Reshaping a nanobody against a response regulator receiver domain

The surface this nanobody covers is an acidic helix with a hydrophobic patch, together with neighboring loops and the start of another helix. It belongs to a response regulator receiver domain-containing protein from Oxalobacteraceae. All structures and binding outcomes here are computational estimates, and none has been measured.

Target sequence: MPTSSPRVLVVDDDCDVADFLTEALGLHGIQACCAYGGAEALQLVREFRPDALLLDLAMLNIDGFDVASAVRATGEVPYLVALSSCNAPATRARTLAAGFNAHLAKPASIDTIVSTLRSRPLPA

Starting nanobody: QVQLVESGGGLVQAEGSLRLSCLVSGDISDIYLLGWYRQAPGKQREFVARISLSGVTTYADSVRGRFTISKDNSKKTLYLQMGSLQPEDTAVYYCRLSNIGSYWGQGTQVTVSS

Predicted starting complex, target first:
């Protein structure tokens, strides 16, 4: 199965973290753009058409679970990677139940994030 | 494990200059962004400046042209050169290190008198 670099939407309402991740992914050859909150993320899912979302769970107003729910409601199936400051089994179970494909605890290394994105199953 | 220690704050007259420093120490294993934020009394913490991974600088509109951010990787030190200071620049200035997480210093007070 060929490995391909996804088009990734980074979503985090912390602008410095979002910008860091977007630039760091670009340095690893992954095309990325970012959204600084859930509302912008939902707009960019339609415009950028990402293969994957790197999605912070703890955002104000529209959080990462809200974004995941809205994305799945459109019928689109991008690969959803949750970023969480909590690595408790209950939090991981909640992300999987909400339709996320992977859960990474902060601070995950950039190499781990890249590996997770590149290991995503390709659509049928 | 990461520590950020700001210094260089103080009292300065309007139109004056200050240079803030932020010493980065601890176990930092990955690449990261460095930047400055500030918080005036009764206001939310606001962005001042940052340096991207590629070295591109970004400034808040309120400080563009007056402040210069720079870093010295050999000294693990981030700088903010502040010129043409005005009373509105009075705030506690915070150094921030950002990667997948974020880290803050304790801040250094800058007071600009008229």
């Amino acid at each position: 199965m060929p490995t391909s670099s996804p088009r990734v939407l980074v979503v985090d309402d912390d602008c410095d973290v979002a910008d860091f991740l977007t630039e760091a992914l670009g340095l690893h050859g992954i095309q990325a753009c970012c959204a600084y909150g859930g509302a912008e993320a939902l707009q960019l899912v339609r415009e950028f058409r990402p293969d994957a979302l790197l999605l912070d769970l703890a955002m104000l107003n529209i959080d990462g679970f809200d974004v995941a729910s809205a994305v799945r409601a459109t019928g689109e199936v991008p690969y959803l990677v949750a970023l969480s400051s909590c690595n408790a089994p209950a939090t991981r179970a909640r992300t999987l139940a909400a339709g996320f494909n992977a859960h990474l605890a902060k601070p995950a290394s950039i190499d781990t994030i890249v590996s997770t994105l590149r290991s995503r199953p390709l659509p049928a | 494990q990461v520590q950020l220690v700001e210094s260089g704050g103080g009292l300065v007259q309007a139109e004056g200059s200050l240079r803030l420093s932020c010493l980065v120490s601890g176990d930092i294993s990955d690449i990261y962004l460095l930047g400055w934020y500030r918080q005036a009394p009764g206001k939310q913490r606001e962005f001042v400046a940052r340096i991207s991974l590629s070295g591109v600088t970004t400034y808040a509109d309120s400080v563009r042209g007056r402040f210069t951010i720079s870093k010295d990787n050999s000294k693990k030190t981030l700088y903010l050169q502040m010129g043409s200071l005005q009373p509105e620049d009075t705030a506690v200035y915070y150094c921030r290190l950002s990667n997948i997480g974020s880290y803050w210093g304790q801040g250094t007070q800058v007071t600009v008198s008229s």

Residues are numbered sequentially along each chain, not by an antibody scheme. At the start, the binder's R50 forms salt bridges with target D16 and D19, and its R96 with target D14 and D16. Binder residues from all three binding loops, CDR1 to CDR3, surround target F20. Each mutant is made from the parent, meaning the best design so far, and compared with it.

What does N99A do in CDR3? The modelled interface deteriorates. The binder's asparagine rests against target F20, whereas the alanine mutant cannot be placed reliably on the target. Shortening the side chain may remove useful contact with the ring.

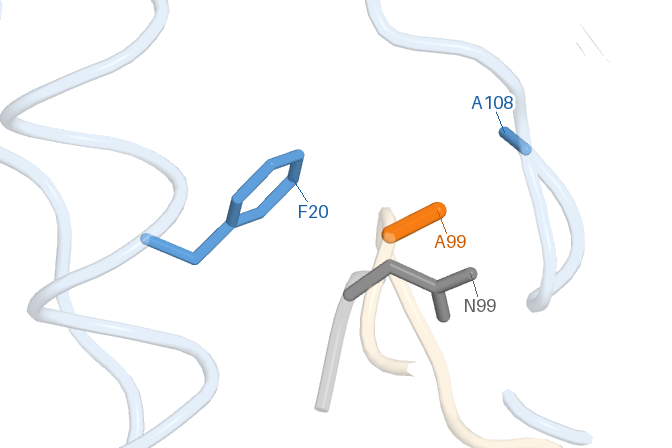
N99A is shown near target F20 and A108, with the old side chain gray, the new one orange and target residues blue. These views use one predicted model apiece and draw its polar contacts as dashes; the text follows the consensus of the predictions, so the two can differ.

How does an aromatic ring fare in CDR1, with D30F? It is predicted to be deleterious. Binder D30 has no consistent partner on the target in this parent, yet replacing it with phenylalanine leaves the docking uncertain. The contacts do not explain the loss.

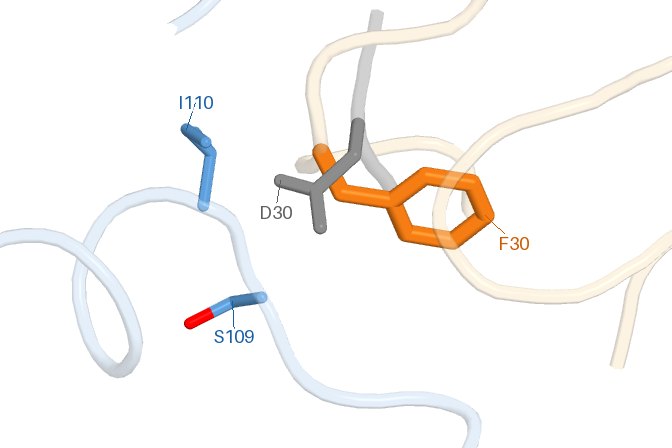
D30F is shown with target S109 and I110.

What follows from L53N in CDR2? This mutant is less likely to bind, by the model. The leucine lies against target F20, E23 and A24 and has a backbone hydrogen bond to E23, while no dependable arrangement emerges with asparagine. Though similar in size, a polar amide probably suits this partly hydrophobic surface less well.

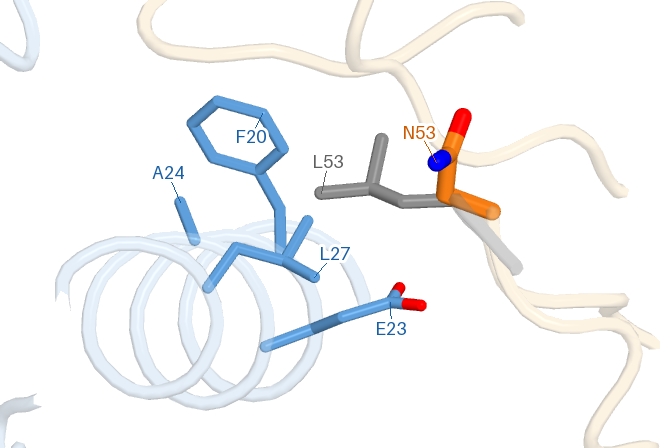
L53N is shown with target F20, E23, A24 and L27.

Does Y32L in CDR1 help or hurt? The mutation is predicted to be deleterious. The tyrosine only grazes target F20, so direct contact hardly explains why the leucine mutant has no clear placement. The ring might help shape the binder's own loop.

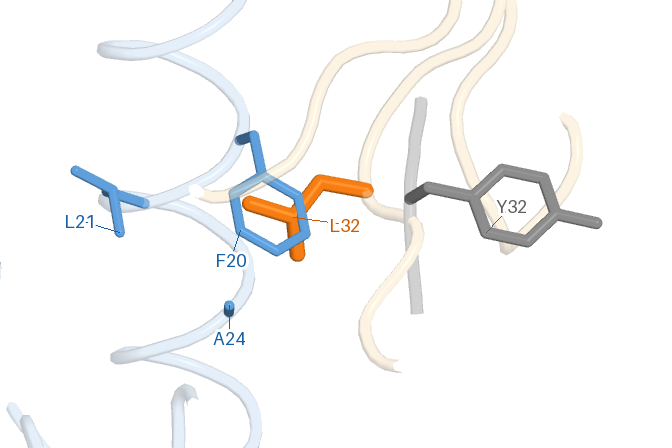
Y32L is overlaid on the parent's pose, with target F20, L21 and A24.

What if CDR3 takes a branched hydrophobic residue, with N99V? The modelled interface deteriorates. The asparagine's contact with target F20 gives way to an uncertain complex, as it did with alanine. An aromatic neighbor does not automatically call for a more hydrophobic side chain.

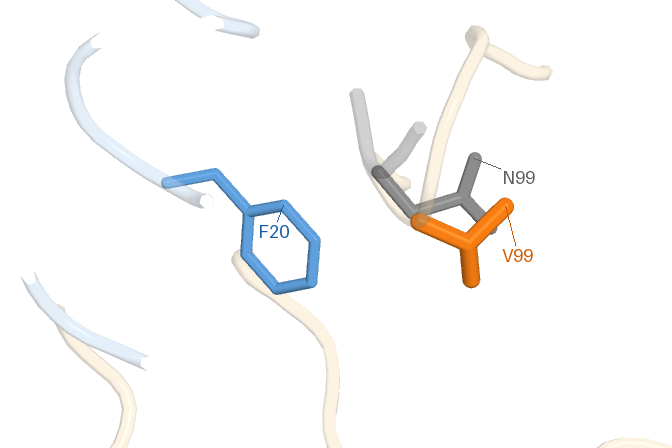
N99V is shown beside target F20.

How do L53F in CDR2 and N99R in CDR3 fare together? By the model, the pair makes binding less likely. Both original residues touch target F20, and the leucine also meets target E23 and A24, but the mutant's position is unresolved. Two larger side chains may crowd this patch, though neither can be blamed individually.

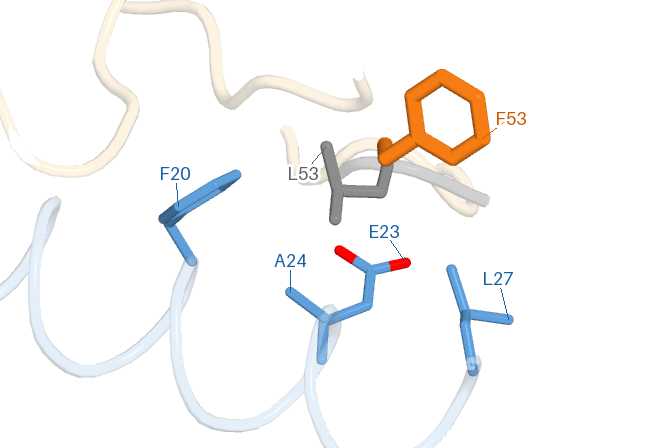
L53F is shown with target F20, E23, A24 and L27.

What about a flexible side chain in CDR1, with D30M? The prediction is that it is deleterious. The aspartate has no stable target contact to lose, but the methionine mutant docks unconvincingly. Since phenylalanine also fares worse, this position may prefer something small or charged.

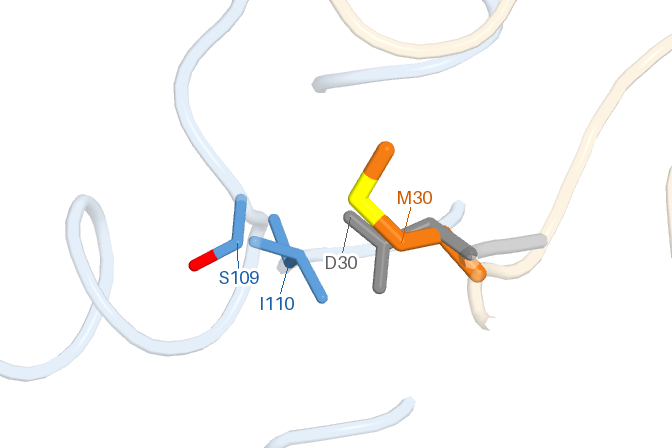
D30M is shown with target S109 and I110.

What happens when D30N in CDR1 joins S98H in CDR3? The modelled interface deteriorates, so the starting design remains the parent. Binder S98 sits against target D16, binder D30 has no regular partner, and the mutant yields no trustworthy contacts. Histidine may be too bulky or the lost charge may matter; the pair cannot separate these possibilities.

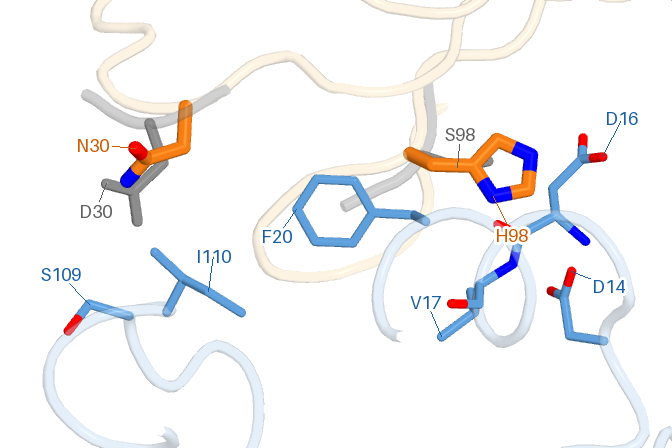
S98H and D30N are overlaid on the parent's pose, with target D14, D16, V17, F20, S109 and I110.

What comes of two conservative mutations, I31L in CDR1 and I100V in CDR3? The modelled interface improves, and this mutant becomes the parent. Binder L31 keeps the contact with target F20. Where I100 reached target F20, L21, P107, A108, S109 and I113, the smaller valine settles against target K106, P107 and A108. A narrower footprint may allow a better fit, but the credit belongs to the pair.

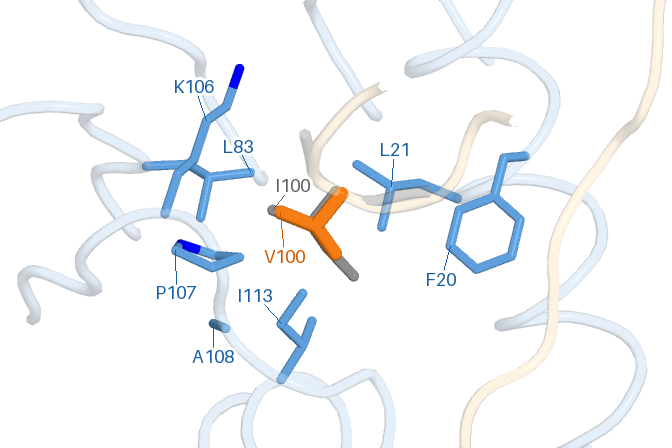
I100V is shown with target F20, L21, L83, K106, P107, A108 and I113.

How does CDR3 respond to S98R with V100G? The mutant is far less likely to bind, by the model. In the parent, the serine brushes target D16 and F20 and the valine lies along the target loop from K106 to A108; the mutant finds no convincing position. Glycine removes a packing side chain, and arginine may not fit despite the nearby acids. Either or both could be responsible.

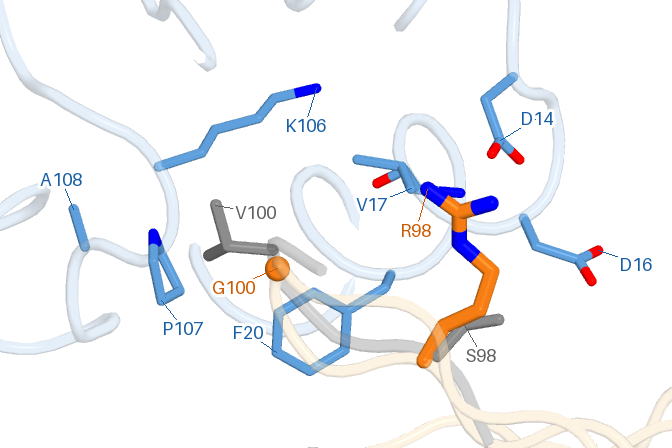
V100G and S98R are overlaid on the parent's pose, with target D14, D16, V17, F20, K106, P107 and A108.

What is the effect of N99G in CDR3? It is predicted to be deleterious. The asparagine presses against target F20, while glycine only skims target V17 and F20. Lost packing is a plausible cause, and glycine may also loosen the loop.

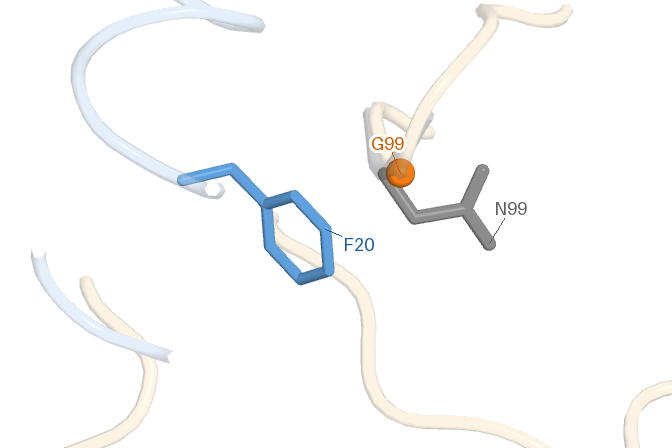
N99G is shown beside target F20.

Does moving a side-chain branch matter, with L33I in CDR1? The mutation is predicted to be beneficial and is carried forward. Leucine contacts target D19 and F20, whereas isoleucine contacts target D16 and F20, and binder V100 now reaches target I113. Size and hydrophobicity hardly change, so the gain probably comes from shape.

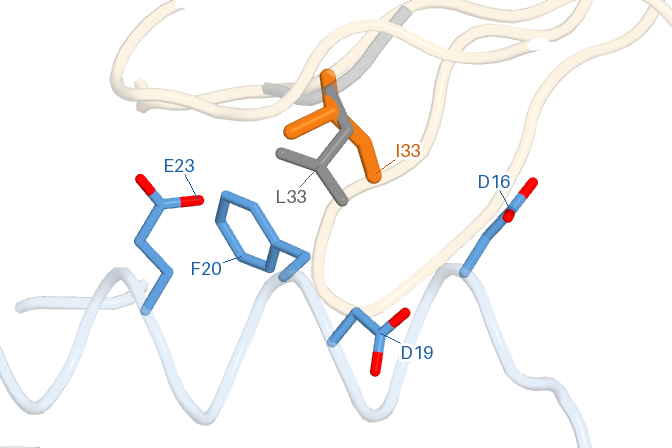
L33I is shown with target D16, D19, F20 and E23.

What does S54L do in CDR2? It is predicted to be about neutral, and the parent keeps its serine. That residue's hydrogen bonds to target E23 are replaced by leucine packing against the same glutamate. Binder S52 picks up a hydrogen bond to E23, while binder V100 loses touch with target I113. The gains and losses appear to cancel.

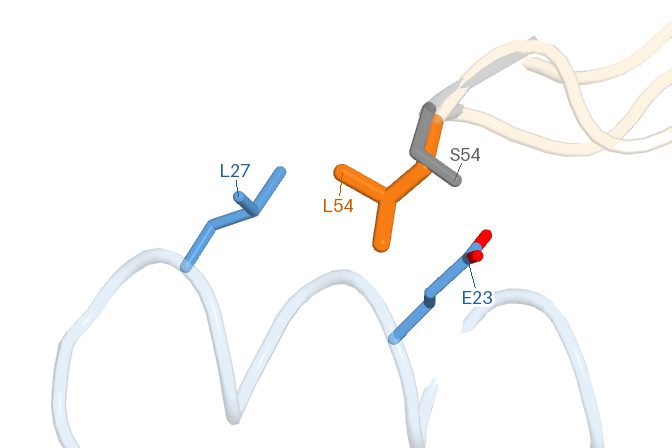
S54L is shown with target E23 and L27.

How does S52G in CDR2 combine with N99S in CDR3? The modelled interface deteriorates. Locally little changes: binder position 52 still grazes target E23, and position 99 still meets target F20. Farther away, binder D30, which in this parent lies against target S109 and I110 and hydrogen bonds to the I110 backbone, loses those contacts. One or both mutations may shift how the nanobody sits.

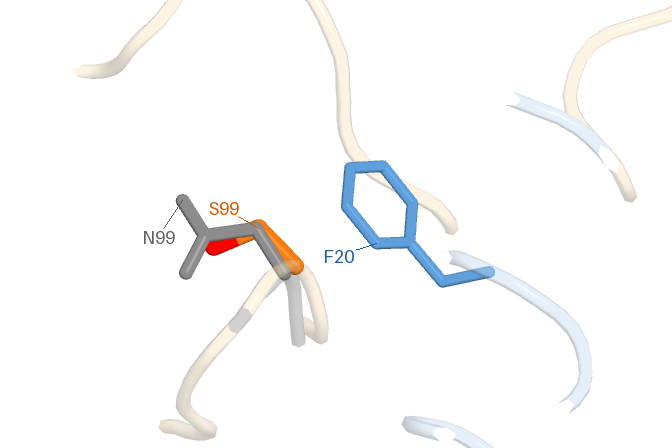
N99S is shown beside target F20.

What if CDR2 gains a charge, with S52D? Binding becomes less likely, by the model. The serine makes only glancing contact with target E23, but aspartate presses against it, bringing two negative charges close together. Repulsion probably outweighs the added contact.

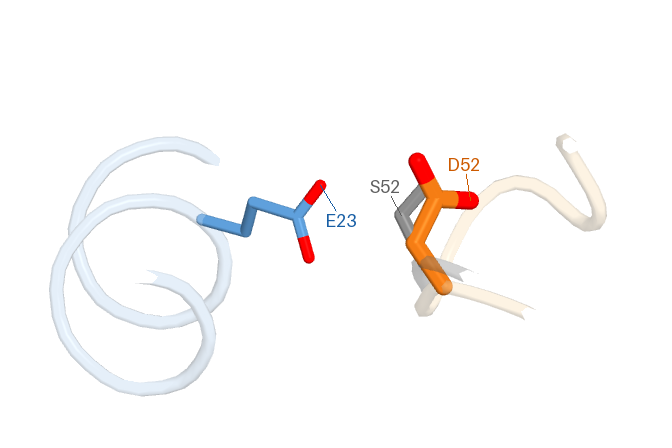
S52D is shown beside target E23.

And if CDR2 gives up a charge, with R50M? The modelled interface deteriorates sharply. The arginine forms salt bridges with target D16 and D19, and with methionine the nanobody has no reliable placement. Methionine is long but uncharged, which suggests that the charged tip of arginine is what counts here.

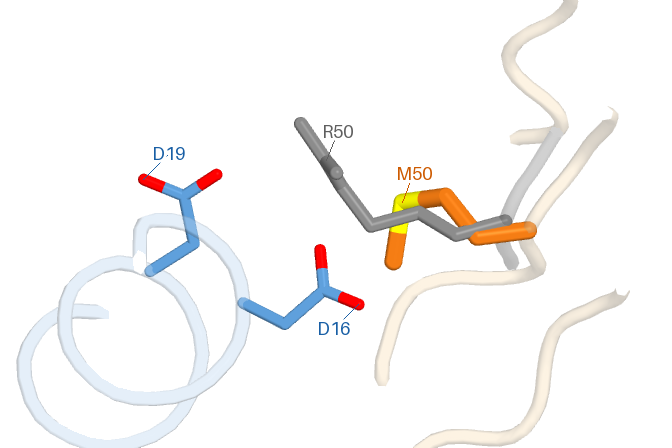
R50M is shown with target D16 and D19.

What does adding a side chain to CDR3 do, with G101I? It is predicted to be beneficial, and the mutation is kept. Glycine scarcely reaches target V17 and P107, whereas isoleucine lies against target K106 and P107. Binder S98 gains packing with target D16, and binder S102 a hydrogen bond to target D14. In exchange, packing is lost between binder Y37 and target D16, and between binder V100 and target I113. The proline ring and the lysine's hydrocarbon stem likely offer isoleucine a good nonpolar surface.

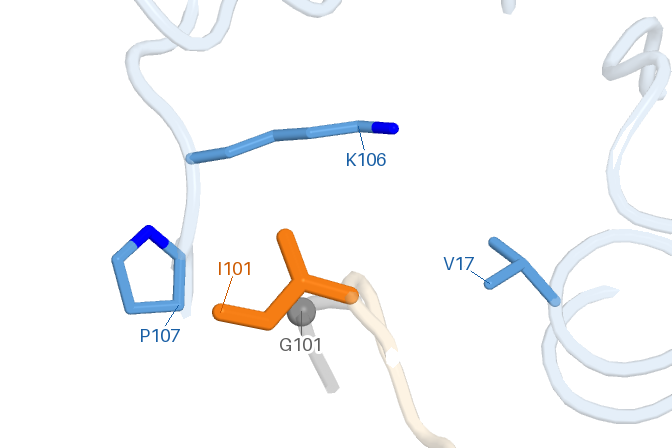
G101I is shown with target V17, K106 and P107.

The best design overall carries I31L, L33I, I100V and G101I. Its interface is confidently predicted, and by the model it is far more likely to bind than the starting nanobody.

Final nanobody: QVQLVESGGGLVQAEGSLRLSCLVSGDISDLYILGWYRQAPGKQREFVARISLSGVTTYADSVRGRFTISKDNSKKTLYLQMGSLQPEDTAVYYCRLSNVISYWGQGTQVTVSS

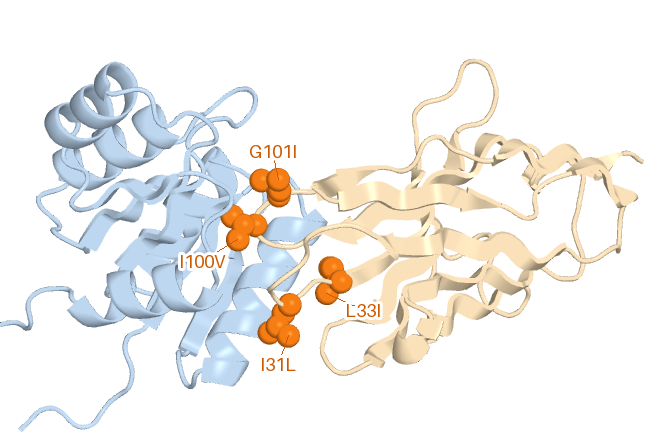
The whole final complex is shown with the target pale blue, the binder pale orange and the side chains that differ from the start as orange spheres.

The predictions favor a binder that meets the target's acids with positive charges and hydrogen bonds. In the final design, binder R50 and R96 pair with target D16, and R96 also with target D14. Binder Y37, S54 and S102 hydrogen bond to target D16, E23 and D14 respectively, while binder D30 bonds to the backbone of target I110.

They also favor aliphatic side chains on two patches: binder L31, I33 and L53 around target F20, and binder V100 and I101 against target K106 and P107. Binder position 99 also touches F20, but does best with asparagine among the residues tried.

The changes to avoid, by the model, are removing the binder's charge at R50, placing an acid at position 52 beside target E23, making L53 polar, and trading Y32 for leucine or D30 for a large hydrophobic residue. Bulk at binder position 98 also looks unfavorable, although it is only tried alongside other mutations.